A methionine ringed by cysteines, a tyrosine and a proline marks this site on a bacterial MaoC family dehydratase N-terminal domain-containing protein. Beside it runs a strand whose edge meets a 69-residue minibinder. All structures and outcomes here are computed, with no experiment to confirm them.

Target: MVDIEQLRRDWVGVEFHRADFAIEQEPVLAYAASCGDEDPRYADPSHPDFAAHPMYVGCLGNTREAMMPKEFPDLGPGRSIDGGKSVEVLAPIRVGDVLSGRAQIADIYAKTGRSGTMLFIVHRMNFYNQRDEHVATVDLRQIKAVGS

Starting binder: MRLKFELISSLDEAIFRFYEDDKLVKVVRFDGLIDWYEYLLSRHSEEKAKEILKSIVPSQYDEVMRELE

A model of the two together, with the target as the first chain:
Amino acid sequence: MVDIEQLRRDWVGVEFHRADFAIEQEPVLAYAASCGDEDPRYADPSHPDFAAHPMYVGCLGNTREAMMPKEFPDLGPGRSIDGGKSVEVLAPIRVGDVLSGRAQIADIYAKTGRSGTMLFIVHRMNFYNQRDEHVATVDLRQIKAVGS
Amino acid sequence: MRLKFELISSLDEAIFRFYEDDKLVKVVRFDGLIDWYEYLLSRHSEEKAKEILKSIVPSQYDEVMRELE
């Protein structure tokens, strides 16, 4: 049985992991090519405003350590569903930047319906550049069936 | 300028929405994650396409791979 209020008290808003990400040209171009967006600001290194596409930023920090604290309880065998990803870029991210990604759980809540209880977890990574400026936030929504 | 992107994805749809200063400026739509994966294969090696798929939709990666078996 999941104690949602305890999980919220223990984890919501608490930074539990950091990792560094060097922004290099090859991945910047590869991810720009991956979503059907041909905007030269992301696809052309000679463009004066050349910068990382928001989708590439959204793929940084996809490790188990970045998603959940190691002390986070096992939620059981129920199905886990991707509830969507959102990326907000607050300032340009360019080749040569080194980002500090800082992971937290941004929210935990539940909805109960005919099929049982669904737990919603919002995984957040905040990105800071080498000047300690907050340049991006990435949220991933996880939907987990609990209680079978 | 603030950029935002949202992805909604399943085997039935994959929708990328792009915003500039909270205004929706572009929508790219695929007929689901397998359709999008085929697009990735047209642009990248299989190894890279799988890497990108797993990076963007890590919780749905195994489901896509099972459907392709």

Each design mutates the working design, meaning the best binder so far.

## Design 1

Binder L3 rests against target Y42 and P54, R43 grazes target A33, and H44 hydrogen-bonds to target A30 and S34. With L to Q at position 3, R to Q at position 43 and H to N at position 44, where does binding stand?

Prediction: Behind the working design. Q3 hydrogen-bonds to target Y42, but Q43 and N44 make no lasting contact. Losing the hold at 44 may be the cost, though no mutation is isolated.

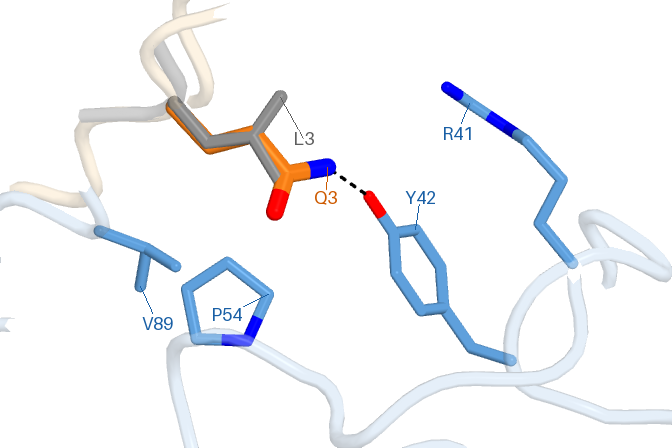
L to Q at position 3 near target Y42 and P54, with the old side chain gray, the new orange and the target blue. Each close-up shows one of several predicted models, with close polar atoms joined by dashes; some don't hold up in repeat predictions, and the text doesn't count them.

## Design 2

Binder S55, in the second helix, touches target Y31 and C59 and bonds to K85 through its backbone. Any binding penalty from S to D at position 55?

Prediction: Yes, a penalty. D55 still meets target Y31 and C59, while its backbone bond shifts to N62. A charge is probably costly in this partly nonpolar spot.

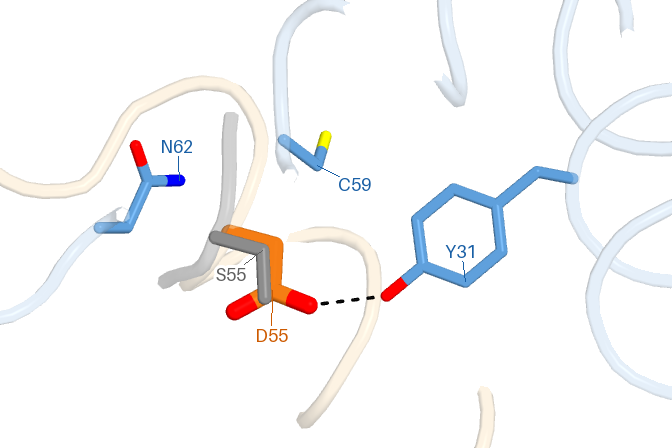
S to D at position 55, with target Y31, C59 and N62.

## Design 3

Binder R2 forms a salt bridge with target E88 and leans on L90. Does R to Y at position 2 gain or lose affinity?

Prediction: Neither. Y2 touches both and hydrogen-bonds to target E88, so the charge seems dispensable.

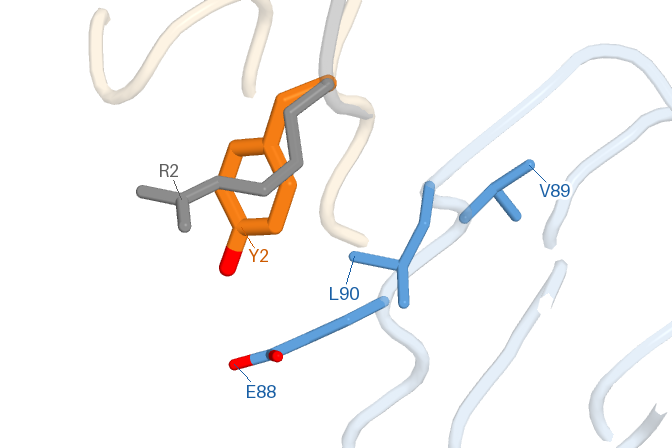
R to Y at position 2, with target E88 and L90.

## Design 4

Binder F16, on the second strand, covers target C35 and M55. Where does F to E at position 16 leave binding?

Prediction: Far behind the working design. The binder cannot be placed reliably, probably because a carboxylate suits these sulfur-bearing, nonpolar side chains poorly.

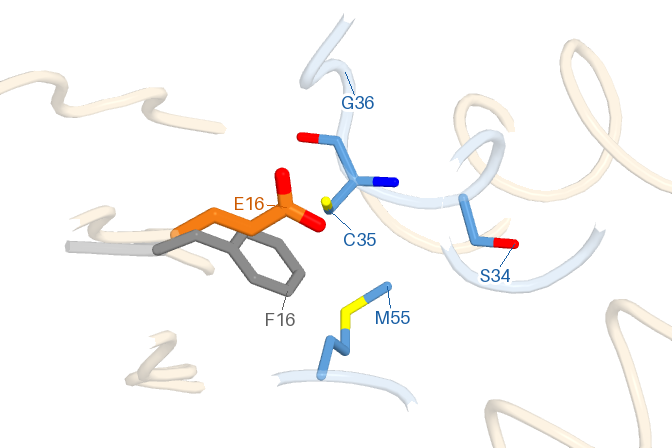
F to E at position 16, laid onto the earlier pose beside target C35 and M55.

## Design 5

Binder S59, in a loop, hydrogen-bonds to target D82. Does S to F at position 59 carry a binding penalty?

Prediction: None; it brings a large bonus and becomes the working design. F59 spreads over target M67, S80, I81, D82, L140 and Q142, and binder V57 and P58 also make contact. Burying this surface may help, as may a resettled loop.

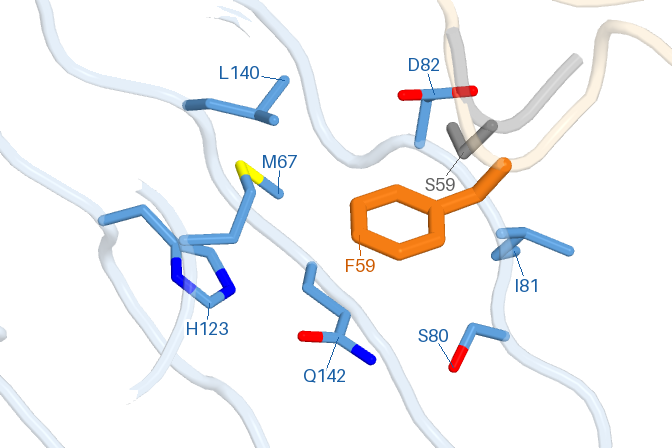
S to F at position 59, among target M67, I81, D82 and L140.

## Design 6

On the first strand, binder L3 touches target Y42, and F5 touches P54, M55 and V87. Binder I56 meets target M55, G58 and C59. Do L to K at position 3, F to A at position 5 and I to M at position 56 lose or gain affinity?

Prediction: They gain affinity, and all three enter the working design. K3 hydrogen-bonds to target Y42 despite nearby R41, A5 still touches M55, and M56 reaches Y31. The backbone pairing with target V87 and V89 survives. The fit around target M55 may improve, but credit cannot be divided.

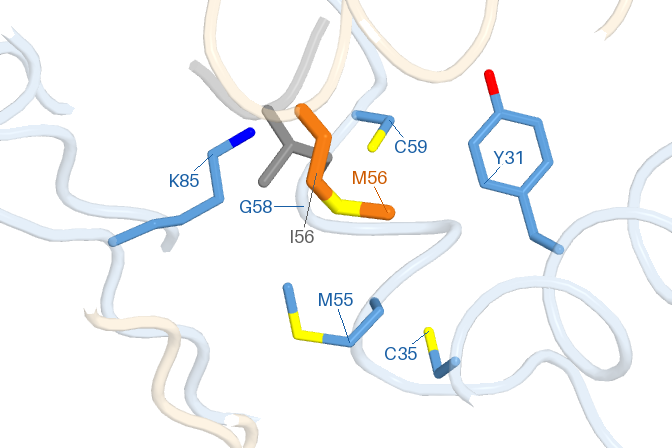
I to M at position 56, with target Y31, M55 and C59.

## Design 7

Binder F59 now lies against a broad target patch including M67, I81, H123 and L140. How does F to G at position 59 compare in binding?

Prediction: Level with the working design, which keeps F59. G59 has no stable contact, so the contacts do not explain the tie. Perhaps the earlier gain owes more to removing serine than to adding a ring.

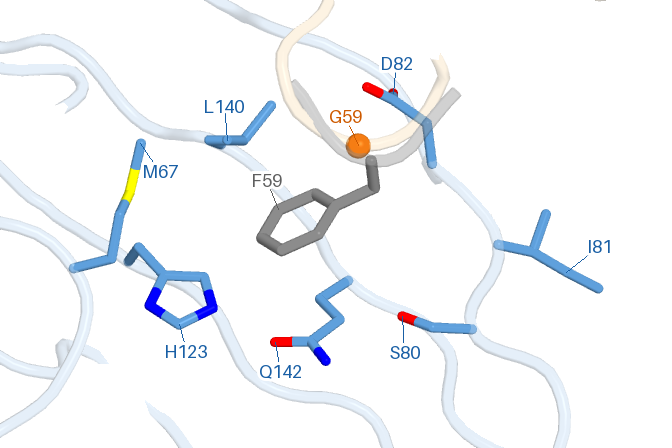
F to G at position 59, with target M67, I81, H123 and L140.

## Design 8

Binder R66, in the last helix, sits near the like-charged target R79. Any binding cost from R to Y at position 66?

Prediction: None, and no bonus either. Y66 makes no lasting contact, and the repulsion it removes is probably weak.

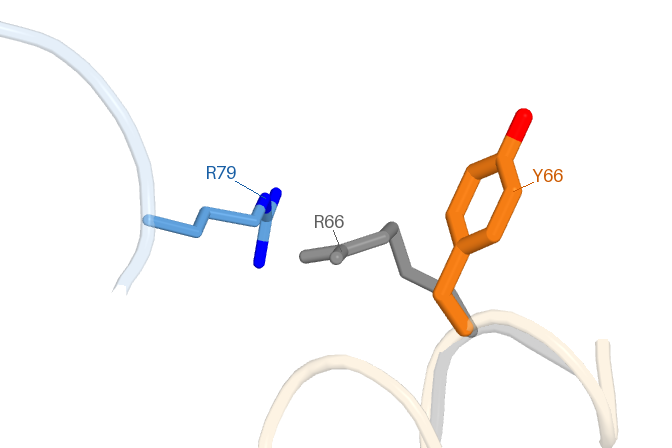
R to Y at position 66, near target R79.

## Design 9

Binder F18 contacts target D37, H53 and M55, E20 pairs with target R41, and F30 brushes target C35. What happens to affinity with F to M at position 18, E to K at position 20 and F to M at position 30?

Prediction: It drops sharply. M18 touches only target C35, K20 faces the positive R41, and M30 is out of contact. Lost aromatic cover and the reversed charge could both contribute.

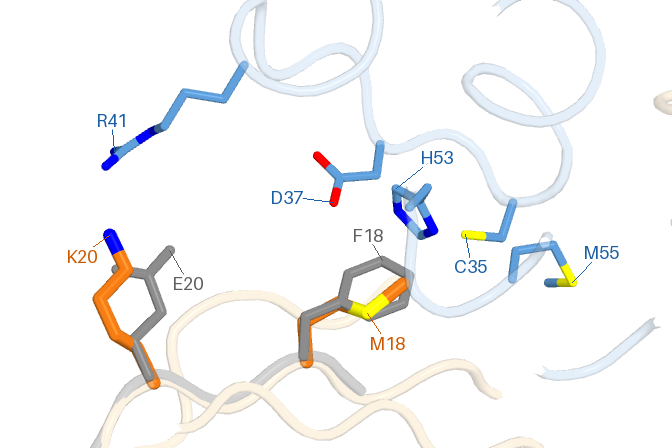
F to M at position 18 and E to K at position 20, with target C35, R41, H53 and M55.

## Design 10

Binder K4 only skims target V87 and E88. Where does K to R at position 4 stand in binding?

Prediction: Level with the working design. R4 leans on target E88, but exchanging positive side chains apparently adds little.

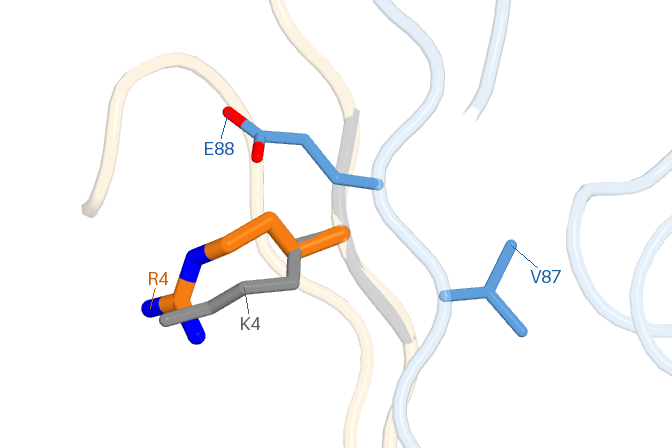
K to R at position 4, with target V87 and E88.

## Design 11

Binder R2 still touches target L90 and pairs with E88. Is binding penalized by R to Q at position 2?

Prediction: No, nor is it helped. Q2 hydrogen-bonds to target E88 and leaves L90, again suggesting a tolerant position.

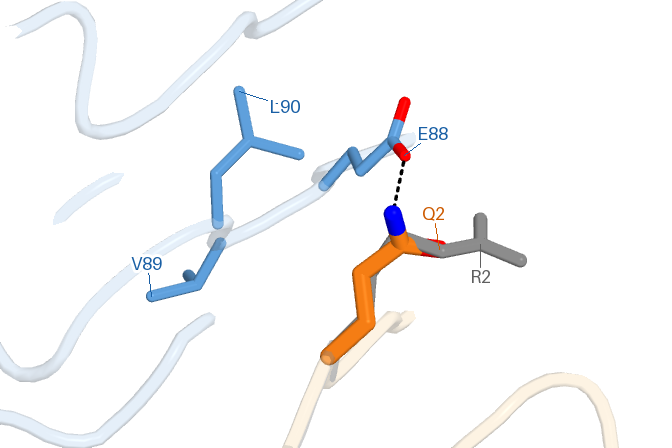
R to Q at position 2, with target E88 and L90.

## Design 12

Binder A5 and F18 both touch target M55, while P58 meets target M67 and L140. Is affinity gained or lost with A to N at position 5, F to L at position 18 and P to K at position 58?

Prediction: Much is lost, and no dependable pose emerges. Polar groups at nonpolar contacts, a missing ring or a loosened loop could each be responsible.

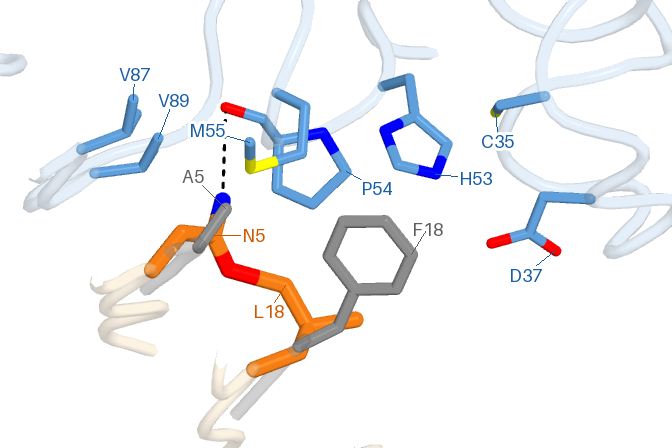
A to N at position 5 and F to L at position 18, around target H53, M55 and V87.

## Design 13

Binder H44, just past the first helix, touches target A30 and hydrogen-bonds to S34. How does binding rank with H to F at position 44?

Prediction: Ahead, making this the working design. F44 lies against target A30 and S34, and binder F18 regains target C35. Covering these small residues seems worth more than the hydrogen bond.

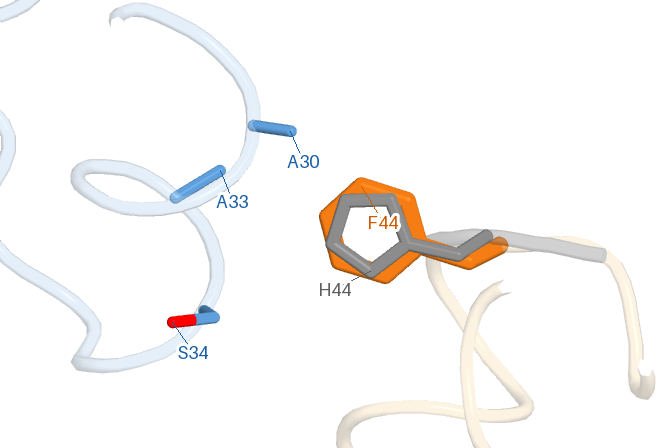
H to F at position 44, with target A30, A33 and S34.

## Design 14

Binder K4 now rests on target E88. In this setting, any binding penalty from K to R at position 4?

Prediction: No penalty and no bonus. R4 keeps that contact, so the two look interchangeable.

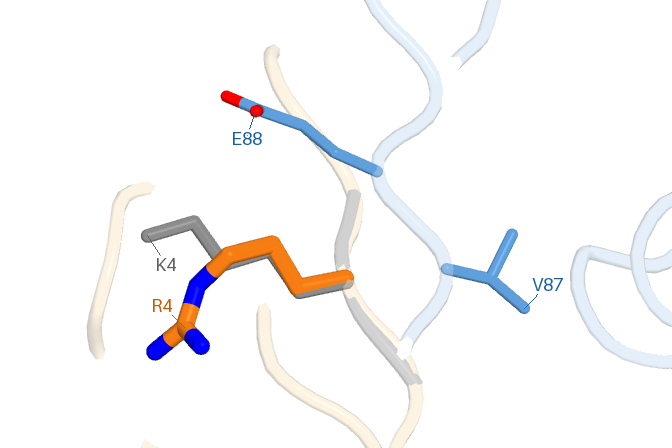
K to R at position 4, beside target V87 and E88.

## Design 15

Binder F16 covers target C35 and M55, S55 bonds to target Y31, and V57 touches target D82. Does affinity rise or fall with F to N at position 16, S to R at position 55 and V to R at position 57?

Prediction: It falls steeply, leaving no trustworthy pose. Positions 16 and 55 each fare worse with a charge in earlier designs, so polarity or crowding there is plausible, though V57 may matter too.

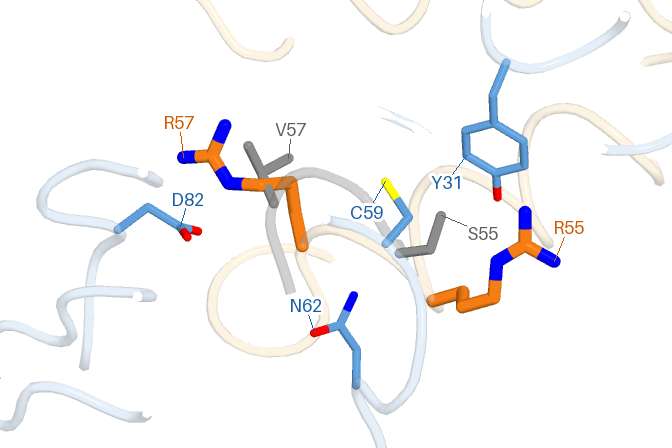
S to R at position 55 and V to R at position 57, laid onto the earlier pose near target Y31, C59 and D82.

## Design 16

Binder E63, in the last helix, just reaches target I81. Where does E to R at position 63 put binding?

Prediction: Level with the working design. R63 has no persistent contact, and the position seems peripheral. Binder F59 and Q60 lose hydrogen bonds to target D82 without evident cost.

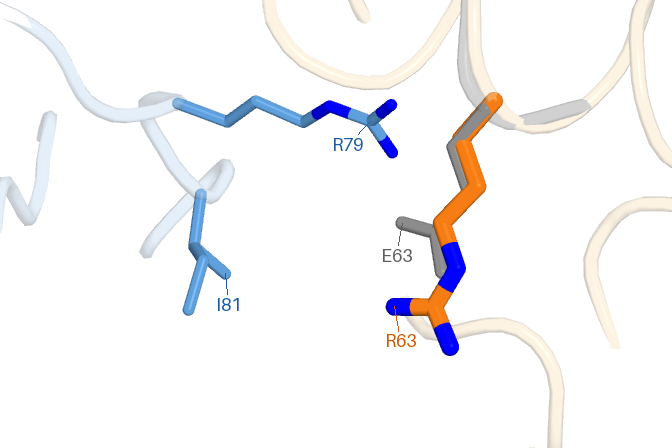
E to R at position 63, near target R79 and I81.

## Design 17

Binder K3 bonds to target Y42, Y39 bonds to the target A33 backbone and touches S34, and F59 covers the target patch around I81. Any binding penalty from K to L at position 3, Y to K at position 39 and F to S at position 59?

Prediction: Yes, a large one. L3 touches target Y42, P54 and V89, K39 loses contact, and S59 bonds to target S80 and D82. Losing the tyrosine and restoring the serine are both plausible causes.

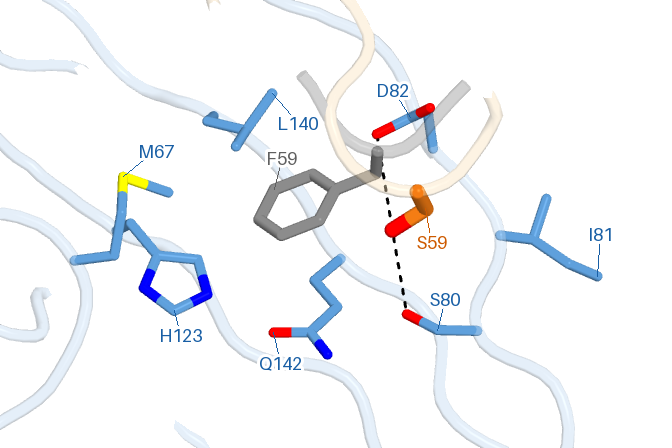
F to S at position 59, with target S80, I81 and D82.

## What the target wants

The best binder is design 13, predicted to bind far better than the start, with a confidently modelled interface. It carries K3, A5, F44, M56 and F59.

Final binder: MRKKAELISSLDEAIFRFYEDDKLVKVVRFDGLIDWYEYLLSRFSEEKAKEILKSMVPFQYDEVMRELE

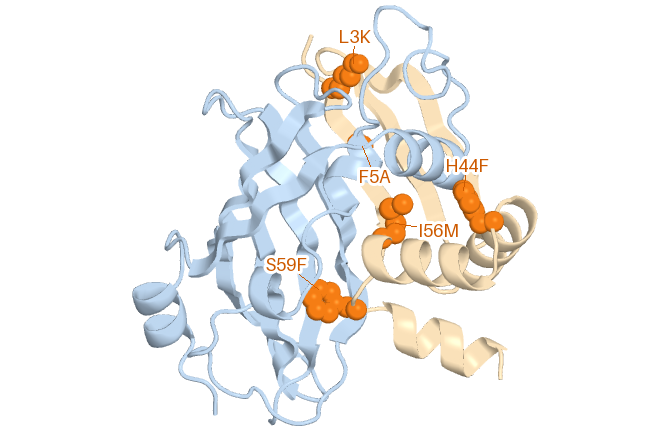
The final complex, target pale blue and binder pale orange, with mutated side chains as orange spheres.

The predictions favor a binder strand whose positions 3, 5 and 7 pair with the backbone of target V89, V87 and K85, beside nonpolar cover for target C35 and M55. Binder F16 has the clearest support there, while F18 and M56 are tested only in combinations, as are Y39 and the salt bridge from E20 to target R41.

They also favor phenylalanine at binder position 44, over target A30 and S34, and a small, neutral serine at 55. At 59, phenylalanine beats serine, though glycine does about as well as phenylalanine. Binder positions 2, 4, 63 and 66 tolerate the mutations tried. The clearest thing to avoid is an acidic side chain at binder position 16 or 55, facing the target's nonpolar patch.